# Mutating a nanobody against a HicA family toxin

The target is a bacterial HicA family toxin from a type II toxin-antitoxin system: MTGMPVITSKIMIEFLSSLGFKQKRHKGSHKFFRHPDGRTTTVPDHKGEDLGRGITNKILKDAEVTINDFINWR

The starting binder is a 118-residue nanobody (VHH): EVQLVESGGGLVQPGGSLTLSCAASGFTFGNYVDAWYRQAPGKKRELVAAIRSSRRKFYMDSVKGRFTISRDNAKNSVYLQMNSLRAEDTAVYYCARKERGVRQPISWGQGTLVTVSS

Here is the predicted structure of the unmutated complex.
């Protein structure tokens, strides 16, 4: 099934924020996020560039959410 | 798996109080976190408060000191006591449960509307 949306770093950061993740620090072009329940993830922030499928999947796995959670949010 | 049902929403004047309740039914494996989220018209859903299975609580800054999250394990229920309500607290409030683990989807209730208006 070819239904995975193209996700920019900006949109991914908005989604994580909506779930309660907070940006804690960044190292160059990578932003670190932490949820109050202890979950963490890192998002490459290359000024609106599309995230690759591998990176997107890793972020969703780190956040312990599914692509459907994202689709329902957007 | 788990079903969540919110109640307690309604119309209240600024400065007033409401208690939201969330009854969980069904089955949840492992550790989980219960939370309240809210979504105001035209805005994105945001975490308001969360409570871990032990006792650690989290609150967004704008509600600290005004809102209290609690859990009654015997009733499998989570509560949000909201005091000193402001117009900016107007939103649909959602109960959520997140079982910890990769690929565990968030379970959401249907939401309960809180309107703070004179």
């Amino acid at each position: 099934m070819t239904g995975m949306p193209v996700i920019t770093s900006k949109i991914m950061i908005e989604f994580l924020s909506s779930l309660g993740f907070k940006q804690k620090r960044h190292k160059g072009s990578h932003k670190f996020f932490r949820h109050p329940d202890g979950r963490t993830t890192t998002v490459p922030d290359h000024k609106g560039e599309d995230l690759g499928r591998g990176i997107t999947n890793k972020i969703l796995k780190d956040a312990e959410v599914t692509i459907n959670d994202f689709i329902n949010w957007r | 798996e788990v079903q969540l049902v919110e109640s307690g929403g309604g119309l209240v004047q600024p400065g007033g109080s409401l208690t939201l309740s969330c009854a969980a039914s069904g089955f949840t494996f492992g550790n989980y976190v219960d939370a309240w989220y809210r979504q105001a018209p035209g805005k994105k859903r945001e975490l308001v408060a969360a409570i871990r299975s032990s006792r650690r609580k989290f609150y967004m800054d704008s509600v600290k000191g005004r809102f209290t999250i609690s859990r009654d394990n015997a009733k499998n229920s989570v509560y949000l006591q909201m005091n000193s309500l402001r117009a900016e607290d107007t939103a649909v409030y959602y109960c959520a449960r997140k079982e910890r683990g990769v690929r565990q989807p968030i379970s959401w209730g249907q939401g309960t509307l809180v309107t703070v208006s004179s």

The target site spans helices (Leu19, Asn57, Lys61, Asp69), strand residues (His35, Arg39) and loops (Gly20, Pro36, Asp37, Glu64 to Thr66). Numbering runs sequentially along each chain, without an antibody scheme. All structures and binding outcomes are computational estimates, and none has been measured. Each variant is compared with the parent sequence, meaning the best design so far, which changes only where stated.

## V33S, R100L and R103G

This variant replaces Val33 in CDR1 and two CDR3 arginines, whose contacts are unknown because the starting binder cannot be placed reliably. Put simply, the binder is predicted to stick less tightly. Its placement remains uncertain, leaving the loss unexplained.

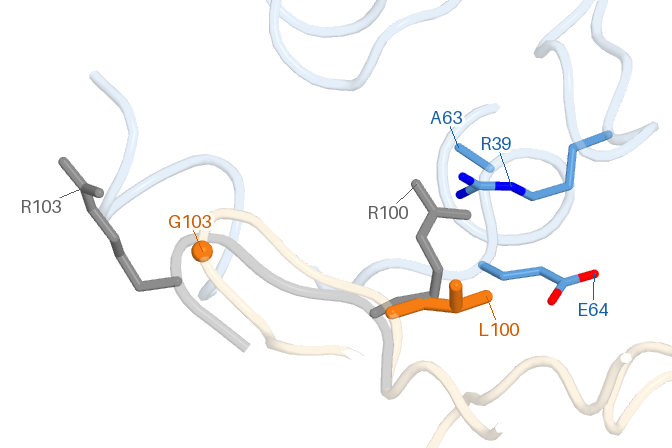
R100L and R103G near target Arg39, Ala63 and Glu64, with the old binder overlaid on the new pose (old side chains gray, new orange, target blue). Here and below, any dashes link polar atoms that lie close in one sampled model; the text follows the consensus of the predictions, so the two can differ.

## R52Y and K98R

Arg52 in CDR2 becomes aromatic and Lys98 in CDR3 becomes arginine, neither having known partners. Computed against the parent sequence, the outcome is negative for binding. No dependable arrangement emerges to suggest why.

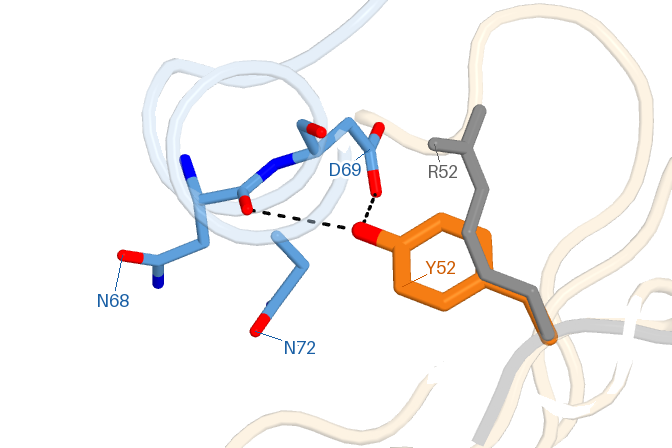
R52Y near target Asn68, Asp69 and Asn72, with the old binder overlaid on the new pose.

## R52Y and R100H

Two binder arginines with undefined contacts give way to rings. Per the model, binding moves downward. Positive charge is lost, but the unresolved complex cannot show whether that matters.

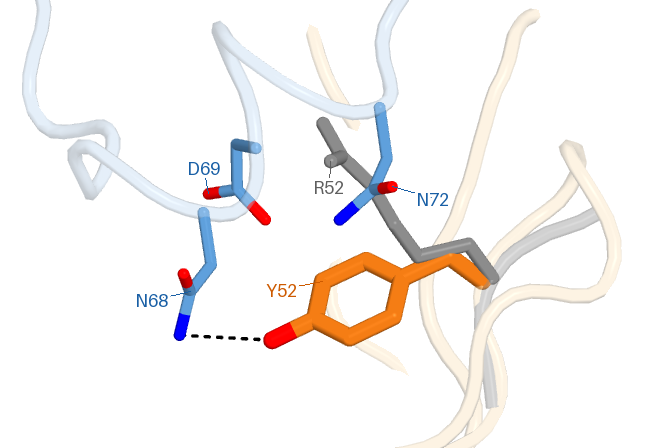
R52Y beside target Asn68, Asp69 and Asn72, with the old binder superposed on the new pose.

## K98R and P105G

Binder Lys98 and Pro105, both without assignable contacts, become arginine and glycine. Under these mutations, the modelled interface becomes stronger, and this variant becomes the parent sequence.

The binder now has a defined position. Arg98 forms salt bridges with target Asp37 and Glu64 while lying against the like-charged Arg39, and Gly105 grazes target Thr66 and Asp69. Arginine's broad guanidinium group may span the acids better, and glycine may free the loop to settle, but neither contribution is isolated.

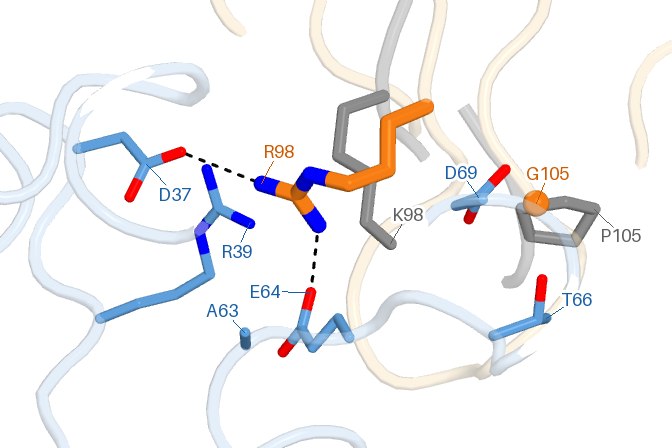
K98R and P105G with target Asp37, Arg39, Glu64, Thr66 and Asp69.

## F58W and R100Y

Binder Phe58, in CDR2, rests on target Pro36 and Asp37, while Arg100 just reaches target Glu64. The predicted effect of substituting tryptophan and tyrosine is strongly detrimental. The binder loses its defined position, possibly through added bulk or lost charge.

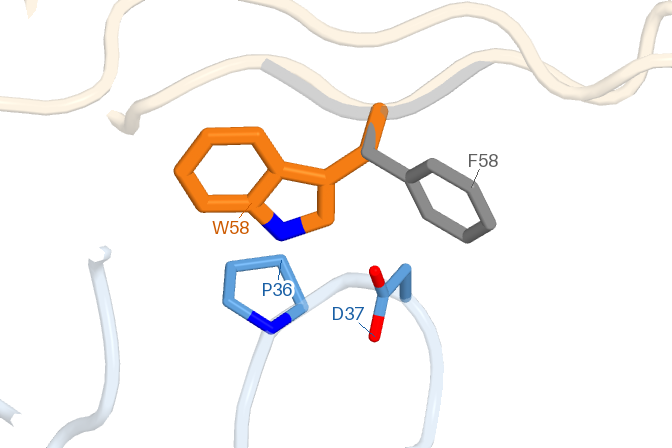
F58W overlaid on the earlier pose, beside target Pro36 and Asp37.

## R98E, G105P and I106K

These mutations reverse the charge bridging target Asp37 and Glu64, restore proline near target Thr66, and put lysine where Ile106 meets target Val65 and Asp69. The binder is expected to stick far less tightly. It cannot be placed reliably, and repulsion between its Glu98 and the target acids is one plausible cause.

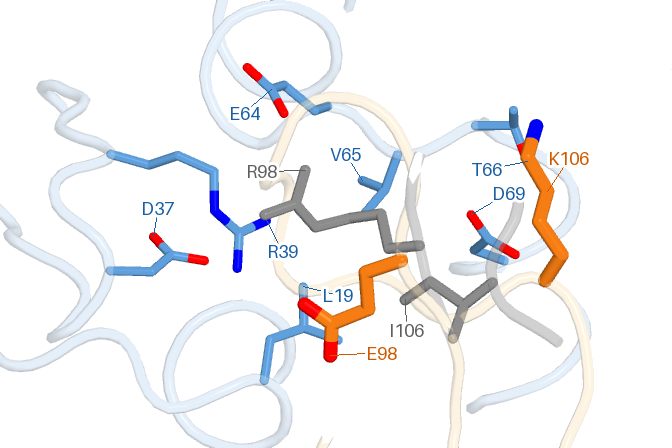
R98E and I106K overlaid on the earlier pose, with target Asp37, Glu64, Val65 and Asp69.

## G105Y

Tyrosine replaces binder Gly105, which only brushes target Thr66 and Asp69. The computed outcome is strongly negative for binding. No clear docking survives, suggesting that this position needs glycine's small size or backbone freedom.

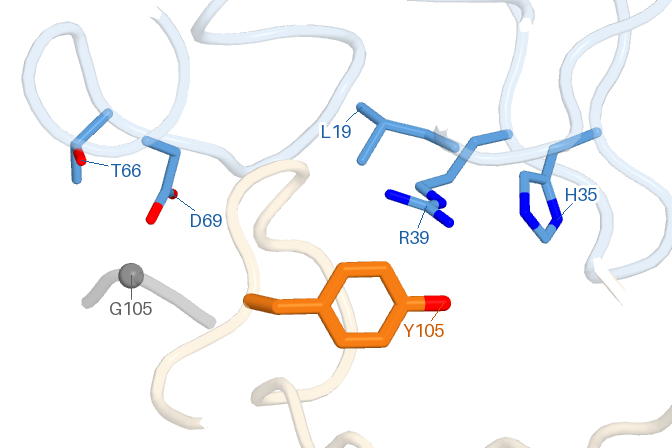
G105Y overlaid on the earlier pose, among target Leu19, Arg39, Thr66 and Asp69.

## F58Y

A hydroxyl is added to binder Phe58, the ring lying against target Pro36 and Asp37. Per the model, binding moves upward, and F58Y joins the parent sequence. Tyr58 keeps only the Pro36 contact and shows no new hydrogen bond, so the contacts do not explain the gain.

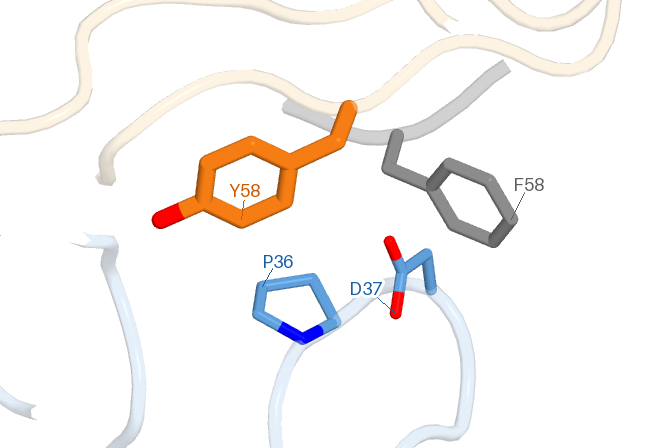
F58Y with target Pro36 and Asp37.

## R52Y and I106Y

Binder Arg52 hydrogen-bonds to the backbone of target Asp37, and Ile106 sits against target Val65 and Asp69. With tyrosine at both positions, the predicted interface becomes much weaker. Its geometry is uncertain, and either a lost hydrogen bond or crowding could contribute.

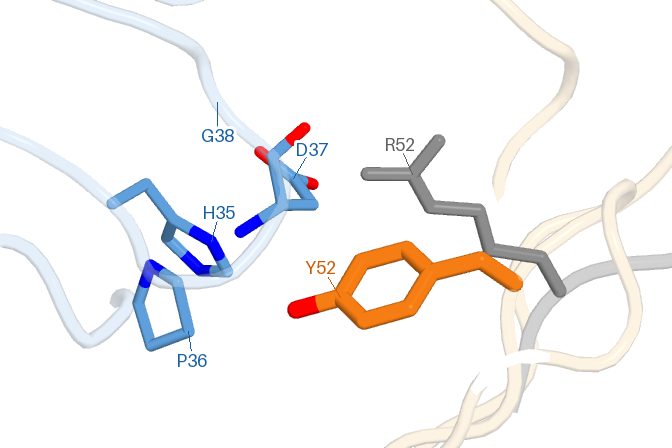
R52Y overlaid on the earlier pose, beside target His35 to Gly38.

## S54D and I106Y

Binder Ser54, which has no steady partner, becomes aspartate, while tyrosine again replaces Ile106 beside target Val65 and Asp69. The modelled effect on binding is severely detrimental. No contacts can be trusted, and I106Y, shared with the previous variant, is suspect but not isolated.

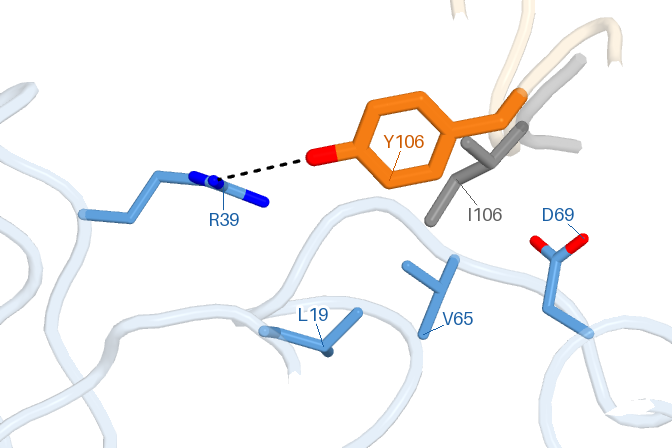
I106Y with target Leu19, Arg39, Val65 and Asp69.

## R103S and G105P

Binder Arg103 lies along target Lys61 and Glu64 and hydrogen-bonds to Asn57 and the Val65 backbone. It becomes serine, while Gly105, near target Thr66, becomes proline. Put simply, the predicted grip is far looser. The placement becomes unreliable, perhaps because serine lacks reach, proline stiffens the loop, or both.

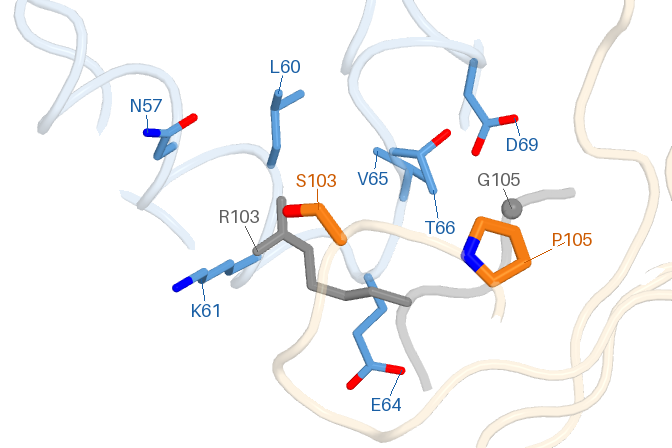
R103S and G105P with target Asn57, Lys61, Glu64, Val65 and Thr66.

## R52Y, R100H and Q104Y

Rings replace binder Arg52, bonded to the target Asp37 backbone, and Arg100 and Gln104, which skim target Glu64 and Thr66 respectively. Computed against the parent sequence, the result is sharply negative. Without a credible complex, the loss cannot be apportioned.

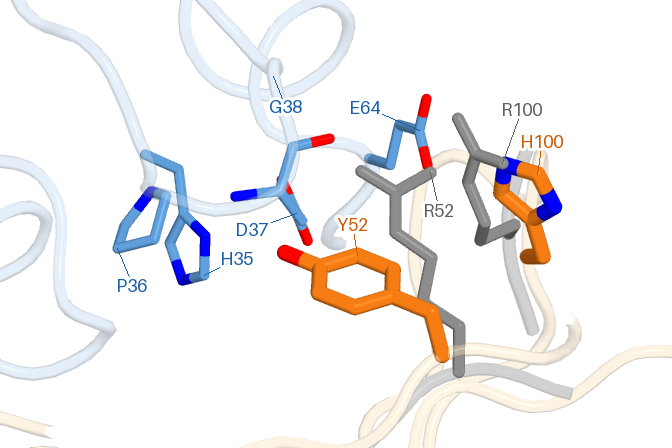
R100H and R52Y overlaid on the earlier pose, with target Pro36, Asp37 and Glu64.

## Y58R and R98G

This variant removes both the ring on target Pro36 and the side chain bridging target Asp37 and Glu64. Modelled binding moves steeply downward. The binder has no settled position, consistent with losing one or both anchors.

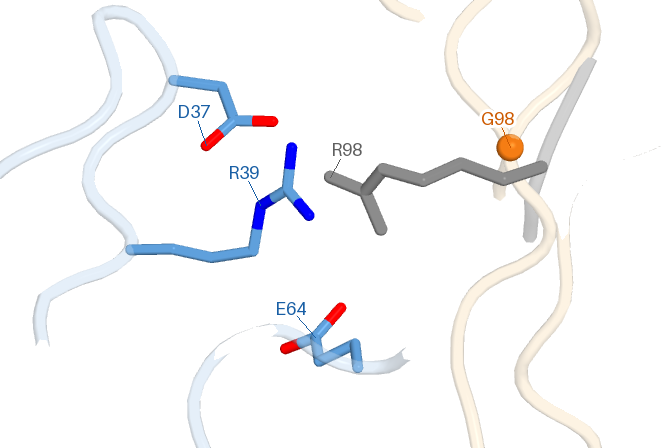
R98G overlaid on the earlier pose, with target Asp37, Arg39 and Glu64.

## R103F

Phenylalanine replaces binder Arg103, which touches target Asn57, Lys61, Glu64 and Val65. Under R103F, the predicted interface becomes weaker. The ring still leans on Lys61 and Glu64, but the hydrogen bonds to Asn57 and Val65 disappear, suggesting that bulk supplies only part of arginine's contribution.

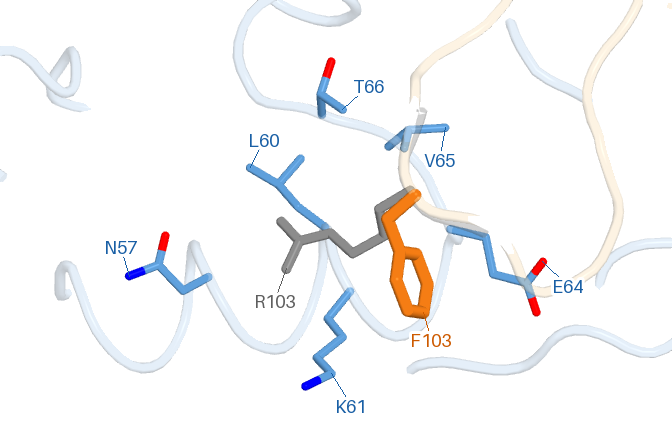
R103F with target Asn57, Lys61, Glu64 and Val65.

## I106R

Binder Ile106 nestles against target Val65 and Asp69, and its backbone hydrogen-bonds to the latter. The computed effect of arginine here is highly detrimental. Docking becomes uncertain, so despite the nearby acid, a compact nonpolar side chain seems to fit better.

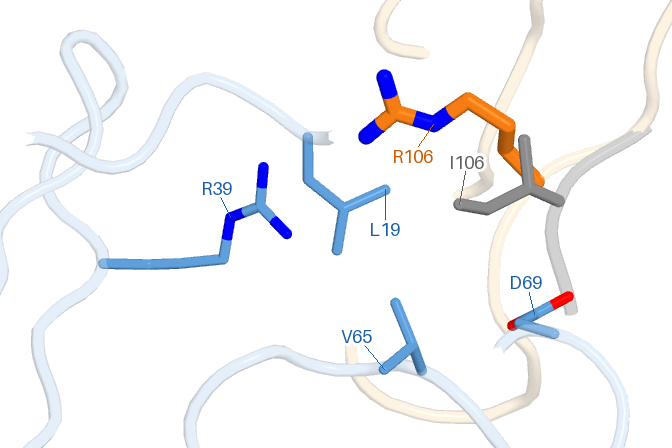
I106R overlaid on the earlier pose, with target Leu19, Arg39, Val65 and Asp69.

## R103D

A short acid replaces binder Arg103 alongside target Lys61 and Glu64. The binder is predicted to stick much less tightly. Unlike the phenylalanine variant, it loses its defined position, probably because aspartate offers little packing surface and repels Glu64.

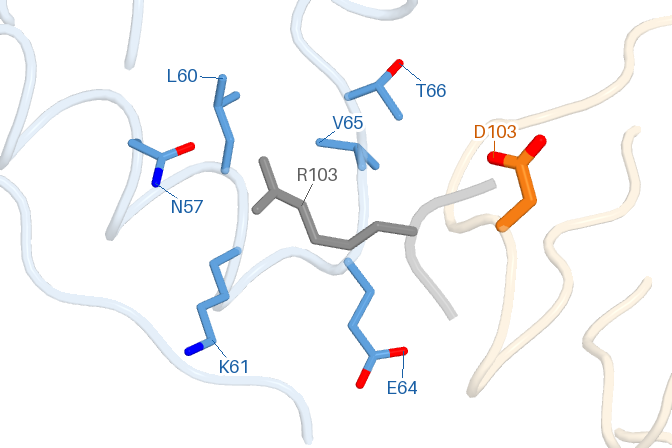
R103D overlaid on the earlier pose, with target Asn57, Lys61 and Glu64.

## I106F

A larger hydrophobic residue replaces binder Ile106 against target Val65 and Asp69. The computed outcome is heavily negative for binding.

Phe106 retains Val65 but loses Asp69, including the backbone hydrogen bond. Binder Tyr37 and Arg103 also lose hydrogen bonds to target Leu19 and Asn57 respectively. Binder Leu47 shifts from target Gly20 to Ser18 and Leu19, and binder Lys44 meets target Trp73. The ring appears to displace the wider interface.

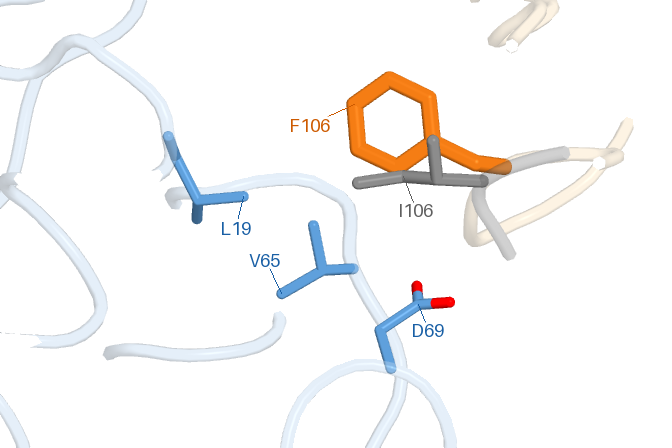
I106F with target Leu19, Val65 and Asp69.

## S54K, R98Y and E99R

Lysine replaces the unengaged binder Ser54, tyrosine replaces the arginine bridging target Asp37 and Glu64, and arginine replaces Glu99, which grazes target Glu64. Per the model, binding moves sharply upward, and all three mutations enter the parent sequence.

Tyr98 hydrogen-bonds to target Asp37 and Arg39 and rests against the latter. Lys54 remains unengaged, and Arg99 only skims Glu64. The unchanged binder Arg100 gains a salt bridge, packing and a hydrogen bond with target Asp37, while Ile106 leaves target Val65. Tyrosine may relieve repulsion with Arg39 as Arg100 takes over the acids, and the higher net charge may help, but no mutation earns sole credit.

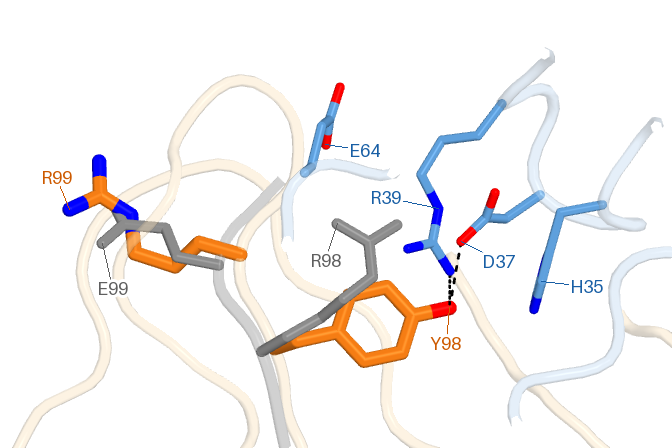
R98Y and E99R with target His35, Asp37, Arg39 and Glu64.

## Y98R, R100G and R103G

Binder Tyr98, bonded to target Asp37 and Arg39, reverts to arginine. Glycines replace Arg100, paired with target Asp37 and Glu64, and Arg103, lying along target Lys61 and Glu64. Under these mutations, the modelled interface becomes far weaker. Arg98 regains its salt bridges, but the glycines make only faint contact, suggesting that one arginine cannot cover for the three side chains lost.

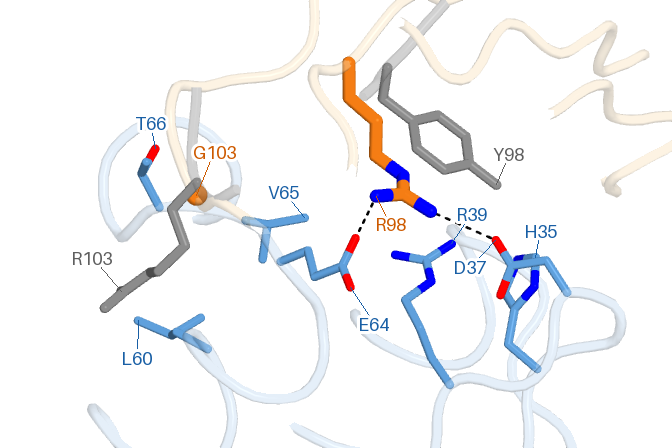
Y98R and R103G with target Asp37, Arg39, Glu64, Val65 and Thr66.

## The resulting design and the target's preferences

The best design carries S54K, F58Y, K98Y, E99R and P105G, and is predicted to bind far better than the start, with a well-defined interface: EVQLVESGGGLVQPGGSLTLSCAASGFTFGNYVDAWYRQAPGKKRELVAAIRSKRRKYYMDSVKGRFTISRDNAKNSVYLQMNSLRAEDTAVYYCARYRRGVRQGISWGQGTLVTVSS

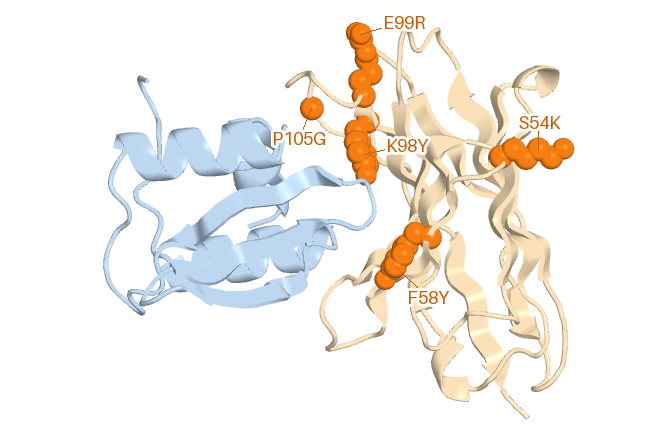
The whole final complex, with the target pale blue, the binder pale orange and side chains differing from the start as orange spheres.

The predictions favor a CDR3 that meets the target's acids while accommodating its Arg39. Binder Arg100 pairs with target Asp37 and Glu64, and neutral Tyr98 hydrogen-bonds to target Asp37 and Arg39. Single mutations support a long, hydrogen-bonding arginine at binder position 103, glycine at 105 and a compact isoleucine at 106, beside target Asp69.

Outside CDR3, the models favor tyrosine over phenylalanine at binder position 58, against target Pro36. Binder Arg52 holds the target Asp37 backbone, while the unmutated framework residues Tyr37 and Leu47 cover target Leu19, Gly20 and Pro36.

The predictions most clearly disfavor an acid at binder position 103, a bulky ring at 105, and aromatic or long basic residues at 106. Tyrosine at 52, glutamate or glycine at 98, proline at 105 and replacements of Arg100 also fare poorly, although these appear only alongside other mutations.